Designing a minibinder against a nuclear transport factor 2 family protein

The surface in question belonged to a nuclear transport factor 2 family protein from Rhodobacterales. It spanned helices, strands and loops, mixing small hydrophobic side chains with aromatic rings and several arginines.

The target sequence was: MTEKALQQILDRQEIEAMNRQFAGALDGGTVEQFLAIFTEDVDYRSGGRVLQGHAALREFFEVRAAAGRVTRHLMSGLDIAFDGSEAALARSTWLTFAGAGAVPVANCTPFLVADVGDDCVRTAEGWRINRRVITPIFRNPEIAGPVGQIAGRP

The binder, 69 residues with two helices and a short C-terminal tail, began as: DDDDDEQEELDEYVKKQFKKLSKQLKDAEKENKKNKKKGGPTSPATKKSEAKIEIIRMQMNALLALYYD

In silico complex, binder last:
């Protein structure tokens, strides 16, 4: 096995681990675990929301924790295309359950199926996600709540 | 151009609402802690303050559902 081939296997494993850490952090982990997979200047997009950098991501994570949000993020279909030794594009499909309150949450209906696209970069400290775009493919309208009341307010 | 302005206004409104709700949650948690100390975990006062916490968290989760994470 060539040195380049071994390095690419290790890089694939590290990128896979970042995705496991994303899910683990949001599904009961810490904000430090969440931030550690992103570059300081990450461009994170989810629905209409854009979060720029660690400060914005930290605020988002802390709001989720205060809300007592209960989630499970299940990834499938991770596809990685390397662009040289320092960059990669990763794509995956995620199934998410979301709710609140005591477990087991009394709702087994999925909240979201989304495609996730990532720009990954190698840094001095390892691979990081520099851009993450979450595109909803299937969304459960019943979990969205009274969004119309909020959106209609001046 | 107009869509970007509308998204920014929504994001700021949501952020402001989260700040309000976070304060209400802290106050309700303090009330609940006092109720548990006085009457225990099953007293009517404790159940009422727990219900208040649940409502505030439901409101926070409704705002979070605007975003897909």
């Amino acid at each position: 096995m060539t040195e380049k081939a071994l390095q690419q296997i290790l890089d694939r494993q590290e990128i896979e681990a970042m995705n496991r850490q994303f899910a683990g952090a949001l599904d009961g982990g810490t904000v430090e675990q969440f931030l550690a997979i992103f570059t300081e200047d990450v461009d994170y997009r989810s629905g209409g929301r854009v979060l720029q950098g660690h400060a914005a991501l930290r605020e988002f994570f802390e709001v989720r924790a205060a809300a007592g949000r209960v989630t499970r993020h299940l990834m499938s279909g991770l596809d990685i295309a390397f662009d040289g030794s320092e960059a990669a594009l990763a794509r995956s499909t995620w199934l998410t359950f979301a709710g609140a309150g005591a477990v087991p949450v009394a709702n087994c209906t999925p909240f979201l199926v989304a495609d996730v696209g990532d720009d990954c970069v190698r840094t001095a400290e390892g691979w990081r996600i520099n851009r993450r775009v979450i595109t909803p493919i299937f969304r459960n309208p019943e979990i969205a709540g009274p969004v119309g009341q909020i959106a209609g307010r001046p | 151009d107009d869509d970007d302005d509308e998204q920014e206004e929504l994001d700021e409104y949501v952020k402001k609402q989260f700040k309000k709700l976070s304060k209400q949650l802290k106050d309700a948690e303090k009330e609940n802690k006092k109720n548990k100390k006085k009457g225990g975990p099953t007293s009517p006062a404790t159940k009422k303050s727990e219900a208040k916490i649940e409502i505030i968290r439901m409101q926070m989760n409704a705002l979070l559902a605007l975003y897909y994470d």

All structures and outcomes here were computational estimates, and none was measured. In each round, a script made substitutions in the best design so far, called the template, and the variant was compared with it.

Round 1. Gln7Glu + Arg57Asn + Leu64Ile + Asp69Phe ranked lower than the starting design. The substitutions touched both helices and the tail, but neither design could be placed reliably on the target, so no contact explained the drop.

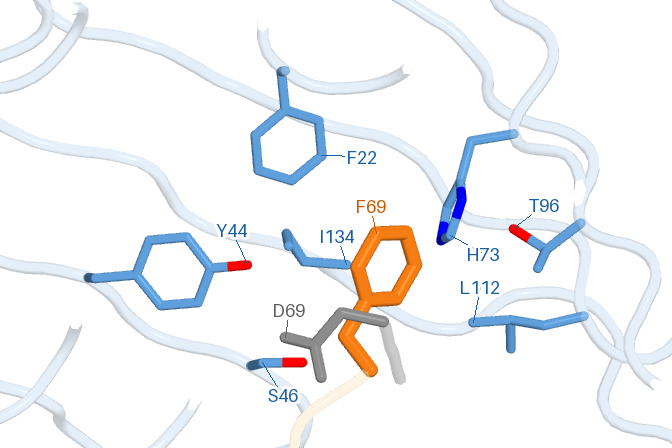
Asp69Phe is shown near target Phe22, Tyr44 and His73, with the old side chain gray, the new one orange and target residues blue. Here and below, any dashes link polar atoms that lie close in one sampled model; the description keeps to bonds found in a majority of the models.

Round 2. Leu10Ser + Tyr68Lys also underperformed in silico. The first helix lost a hydrophobic side chain and the tail an aromatic ring. The binding mode remained uncertain, and the starting design stayed the template.

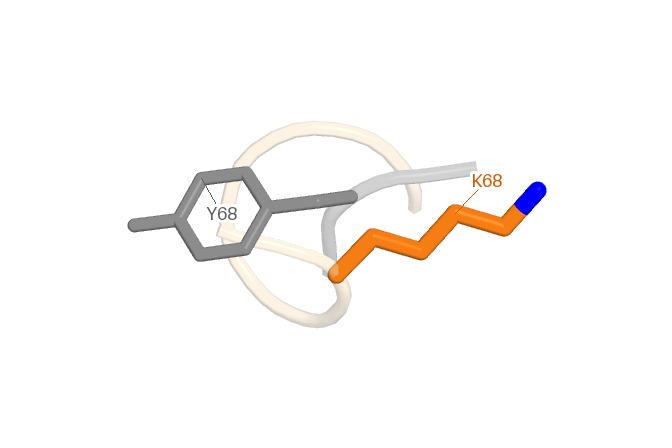
Tyr68Lys is shown with the old binder laid onto the new pose and no target residue close enough to draw.

Round 3. Ala65Asn ranked far higher and became the template. The binder now had a well-defined predicted pose. Near the end of its second helix, Asn65 lay against target Phe111 and hydrogen-bonded to target Arg69 and the backbone of target Ile143, while its own backbone bonded to target Arg139. An amide can both donate and accept hydrogen bonds, unlike alanine's methyl group, which probably let it anchor this end of the helix.

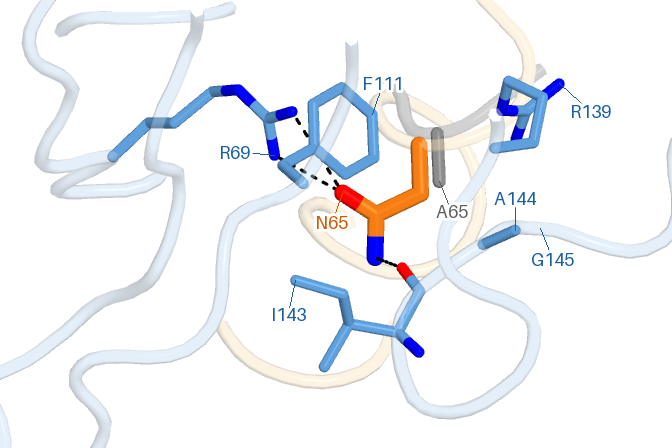
Ala65Asn is shown with target Arg69, Phe111, Arg139 and Ile143.

Round 4. With Met60Trp + Asn65Trp, the design ranked far lower and lost its defined pose. Binder Met60 had rested on target Ala66 and Ala67, and Asn65 had supplied the polar anchor. Two bulky indoles may have crowded the interface, although losing the amide could have been enough.

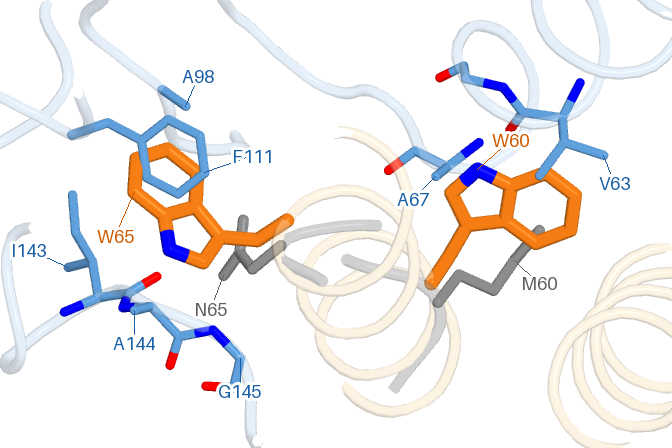
Asn65Trp and Met60Trp are laid onto the earlier pose beside target Val63, Ala67, Phe111 and Ile143.

Round 5. Tyr13Trp underperformed by a wide margin in silico. Tyr13, in the binder's first helix, had no persistent partner on the target, yet the variant could not be placed reliably. The contacts did not explain this.

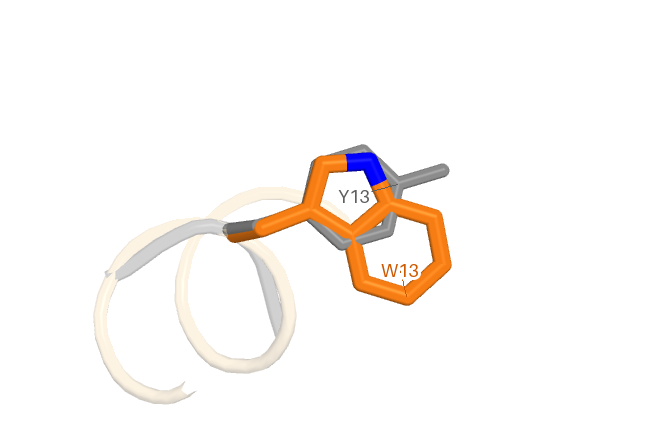
Tyr13Trp is laid onto the earlier pose, with no target residue near enough to draw.

Round 6. Leu25Pro + Arg57Lys + Met60Phe + Leu64Met ranked far lower, leaving no dependable pose. Binder Leu25, Arg57 and Met60 had together covered target Ala66 and Ala67, while binder Leu64 lay against target Arg64 and Arg69. Proline may have disrupted the first helix, but its effect could not be separated from the others.

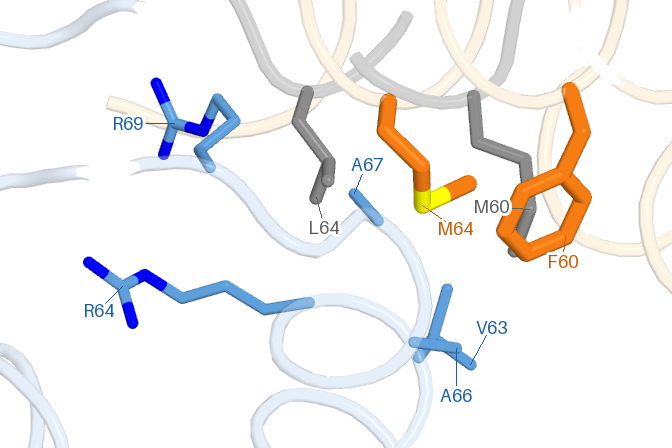
Leu64Met and Met60Phe appear with target Val63, Arg64, Ala66, Ala67 and Arg69.

Round 7. Glu6Ile + Met60Val + Asn65Lys + Asp69Phe fell far below the template, and its placement was uncertain. Binder Asp69 had formed a salt bridge with target Arg49 and a hydrogen bond with target Tyr44, neither possible for a phenyl ring. Lysine at binder position 65 also brought positive charge to a site beside target arginines, a plausible source of repulsion.

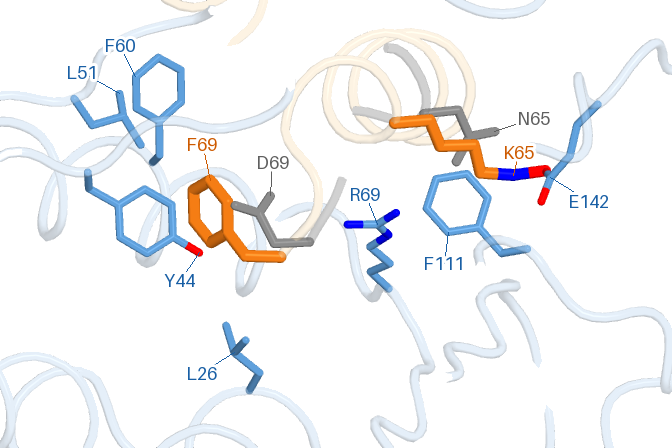
Asp69Phe and Asn65Lys appear with target Tyr44, Phe60, Arg69 and Phe111.

Round 8. Phe18Leu + Arg57Met + Asn65Glu + Tyr68Phe likewise ranked far lower, with no trustworthy pose. Binder Phe18 had touched target Val63, and binder Tyr68 had lain against target Leu112 and Pro136. Their replacements were still hydrophobic, whereas positions 57 and 65 lost side chains able to donate hydrogen bonds to the target backbone, perhaps the greater cost.

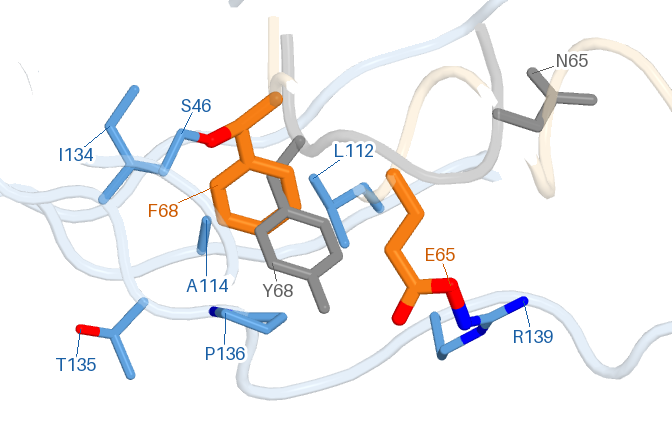
Tyr68Phe and Asn65Glu are shown with target Ser46, Leu112, Pro136 and Arg139.

Round 9. Gln7Leu + Asp11Gln + Tyr68Pro outperformed the template in silico and was carried forward. Binder position 7 traded contact with target Gly48 for a glancing touch on Ile150. Binder Gln11 stayed against target Arg49 and added a hydrogen bond to the backbone of Val50. In the tail, Pro68 kept most of the tyrosine's partners, left target Arg139, and gained target Ile134 and a backbone hydrogen bond to target Arg49. Next door, binder Asp69 gained a salt bridge with target Arg64 and now bonded to target Tyr44 through its backbone instead of its side chain. Proline's rigid ring may have shaped the tail favorably, though no substitution was tested alone.

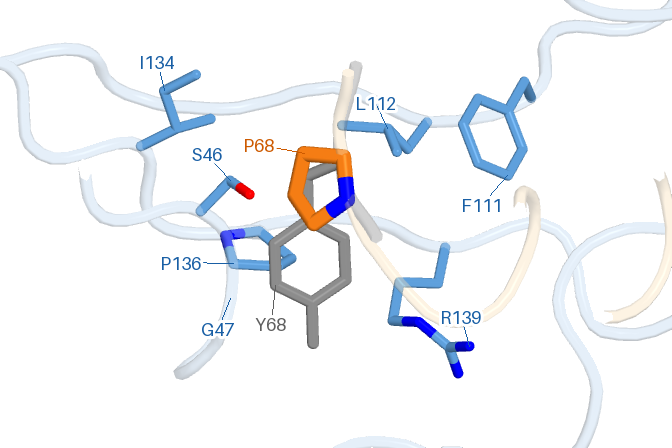
Tyr68Pro is shown among target Ser46, Gly47, Leu112, Ile134 and Pro136.

Round 10. Leu7Trp + Phe18Tyr + Asp69Asn ranked far lower, and the pose became unreliable. Binder Asp69 had paired with target Arg64 and Arg69, and asparagine kept its shape without its charge. That suggested the charge mattered, although extra bulk at position 7 or a hydroxyl beside target Val63 could also have hurt.

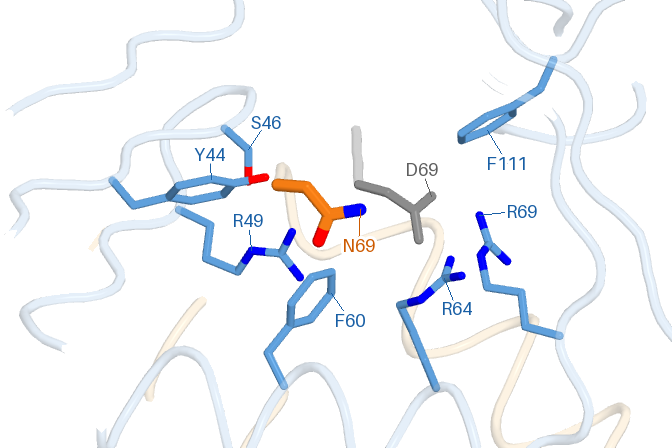
Asp69Asn is laid onto the earlier pose near target Tyr44, Phe60, Arg64 and Arg69.

Round 11. Tyr13Trp + Ser22Val ranked higher and gave the next template. Where tyrosine had made no lasting contact, binder Trp13 reached target Ile150 and Arg153, and binder Leu10 picked up target Val147. Position 22 had no steady partner before or after. The larger ring may have helped cover the target loop, but the same substitution had ranked far lower in round 5. Any benefit apparently depended on Val22 or on the round 9 substitutions.

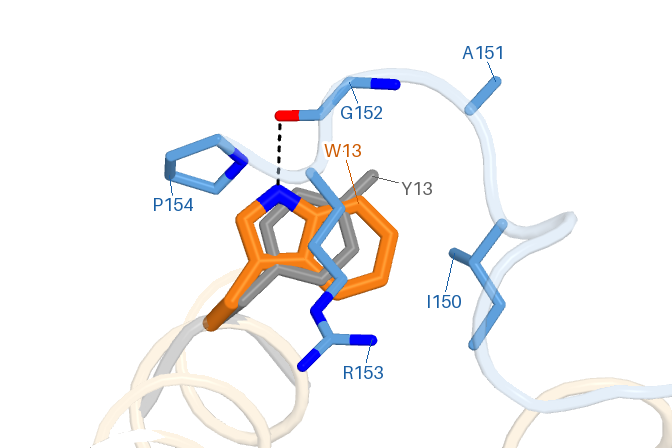
Tyr13Trp is shown beside target Ile150, Gly152 and Arg153.

Round 12. Arg57Lys + Tyr67Thr underperformed in silico. Binder Lys57 still touched target Ala67 but lacked arginine's hydrogen bond to the backbone of target Ala66. Binder Thr67 kept contact with target Arg49 and added a hydrogen bond, yet binder Pro68 slipped off target Ser46 and Gly47, and binder Leu10 off target Val147. The new bond seemingly did not repay those losses.

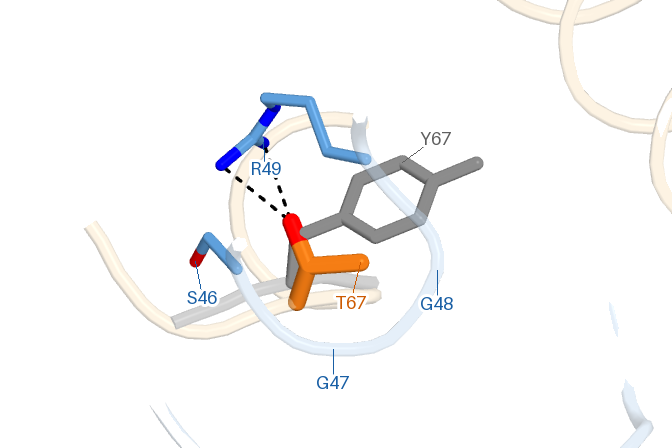
Tyr67Thr appears with target Ser46, Gly47, Gly48 and Arg49.

Round 13. Asp4Glu + Glu8Ala + Phe18Leu + Leu25Val outperformed the template in silico and replaced it. All lay in the first helix, where positions 4 and 8 made no regular target contact. Binder Leu18 kept the contact with target Val63, while the shorter Val25 only grazed target Ala66. Binder Leu64 now reached target Val63 too, although binder Leu10 lost target Val147. Smaller side chains may have let the helices settle around that exposed Val63, but the credit belonged to the set.

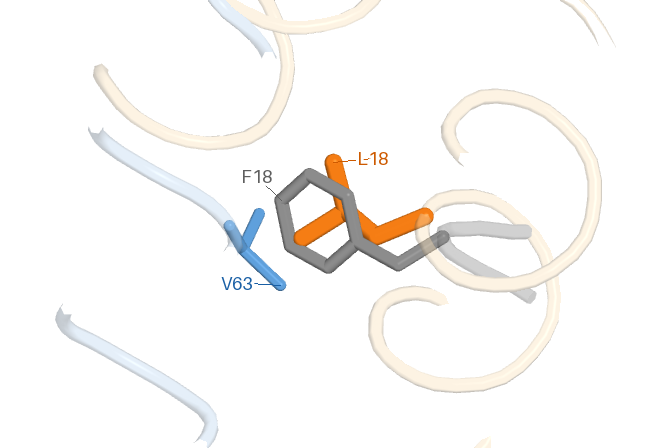
Phe18Leu is shown with target Val63.

Round 14. Glu9Arg + Leu10Ala + Arg57Tyr ranked far lower. Binder position 9 lost its slight touch on target Arg153, and Ala10 no longer reached target Ile150. Binder Tyr57 spread across target Ala67, Gly68 and Gly101 but gave up the hydrogen bond to the Ala66 backbone. Binder Gln11, Leu64 and Asp69 also lost some packing, suggesting a broadly loosened interface.

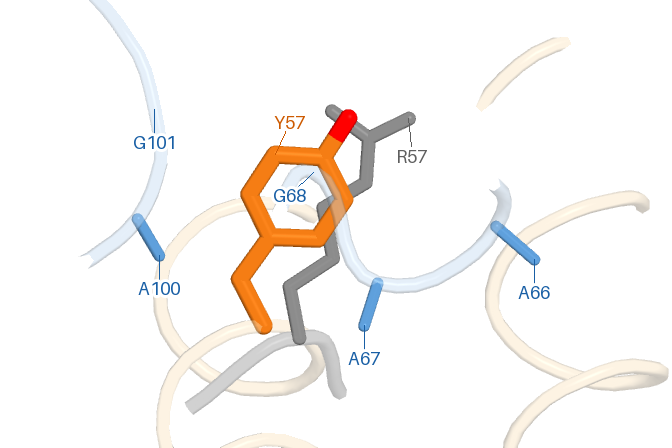
Arg57Tyr appears with target Ala66, Ala67, Gly68 and Gly101.

Round 15. Leu66Met + Tyr67His + Pro68Gln + Asp69Glu underperformed heavily in silico. Binder Met66 found target Ile150, and His67 stayed on target Arg49, but Gln68 merely brushed the surface where proline had nestled. Binder Glu69 paired with target Arg139 instead of Arg64 and Arg69. Keeping the negative charge was apparently not enough when the tail's shape changed too.

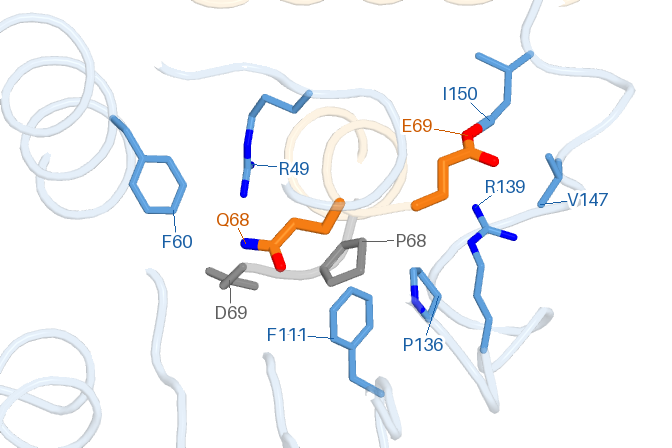
Asp69Glu and Pro68Gln are shown near target Arg49, Phe111, Pro136 and Arg139, with the old binder laid onto the new pose.

Round 16. Glu9Asp + Leu10Met + Arg57Lys + Tyr67Arg ranked far below the template and had no clear binding mode. Binder Tyr67 had leaned on target Arg49, so arginine there may have set like charges together. The substitutions also altered the binder's partners for target Ile150 and Ala66, leaving the cause unresolved.

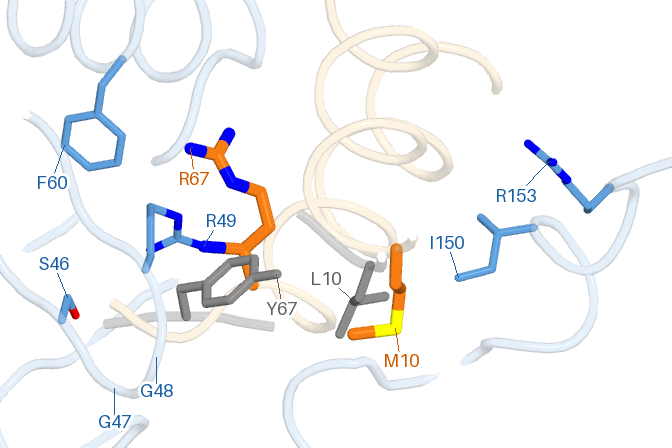
Tyr67Arg and Leu10Met are shown with target Ser46, Arg49, Ile150 and Arg153.

Round 17. Asp2Leu + Lys19Arg + Lys34Ala ranked about level with the template, which was retained. In the first helix, Arg19 formed a salt bridge with target Glu59, which lysine had only skimmed, while positions 2 and 34 stayed out of the interface. Salt bridges compete with water, which may be why this one brought no evident gain.

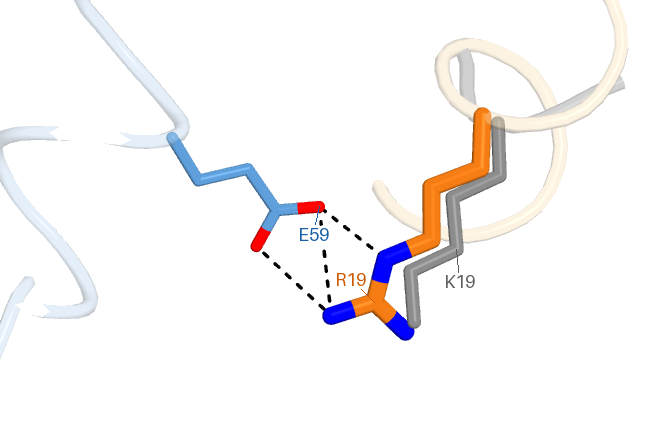
Lys19Arg is shown beside target Glu59.

Round 18. With Arg57Trp + Met60Tyr + Asn61Tyr + Leu64Trp, the design ranked far lower and could no longer be positioned with confidence. This face of the second helix had fitted against target Val63, Ala66 and Ala67, with binder Asn61 hydrogen-bonding to target Arg69 and the Ala67 backbone. A row of large aromatics probably crowded that surface while removing its polar partners.

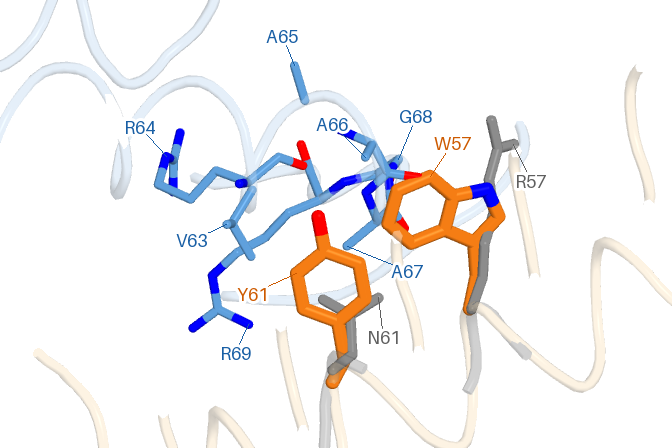
Asn61Tyr and Arg57Trp are laid onto the earlier pose beside target Val63, Ala66, Ala67 and Arg69.

Round 19. Asp2Leu + Lys16Glu left the ranking essentially unchanged and was not adopted. Binder Leu2 gained only a faint contact with target Val147, and position 16 had no stable partner with either charge. Both first-helix positions seemed peripheral.

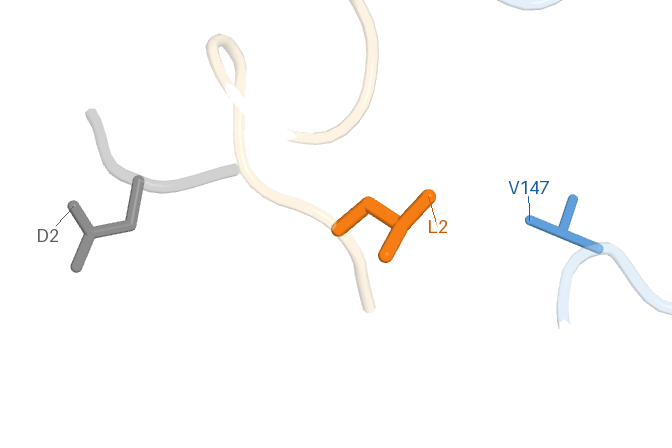
Asp2Leu is shown near target Val147, with the old binder laid onto the new pose.

The best design was the template from round 13, which carried the substitutions of rounds 3, 9, 11 and 13. It ranked far higher than the start and had a confidently predicted interface.

Its sequence was: DDDEDELAELQEWVKKQLKKLVKQVKDAEKENKKNKKKGGPTSPATKKSEAKIEIIRMQMNALLNLYPD

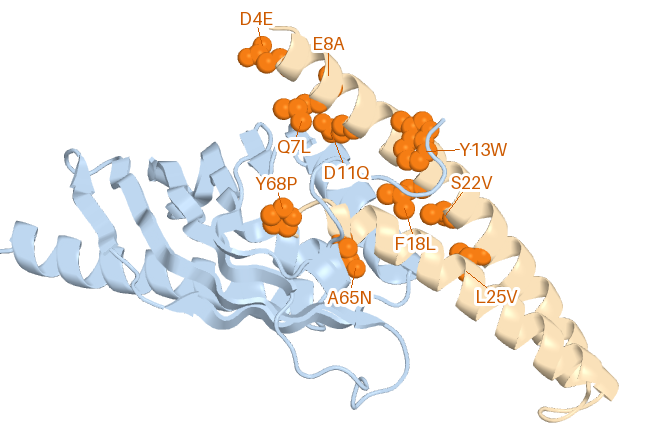
The final complex is shown with the target pale blue, the binder pale orange and side chains that differ from the start as orange spheres.

What, then, did this target want from a binder? Most clearly, the predictions favored a small, neutral amide at binder position 65, linking target Arg69 to the Ile143 backbone. Asn65 was the only substitution to improve the ranking on its own. In the tail, they favored tyrosine at 67 against target Arg49, proline at 68 against target Leu112, Ile134 and Pro136, and aspartate at 69 between target Arg64 and Arg69.

Along the second helix, the favored design used Arg57 and Asn61 to hydrogen-bond to the target backbone, with nonaromatic, hydrophobic Met60 and Leu64 covering target Val63, Ala66 and Ala67. From the first helix, Leu18 and Val22 met target Val63 in the final model, Gln11 bonded to the backbone of target Val50, and Leu10 and Trp13 rested on target Ile150 and Gly152.

The predictions disfavored variants that put bulky aromatics on the second helix's contact face, replaced binder Arg57, Asn65 or Asp69, or brought positive charge near the target's arginines. Those warnings came from grouped substitutions, and as Tyr13Trp showed, a side chain's predicted value could depend on the design around it.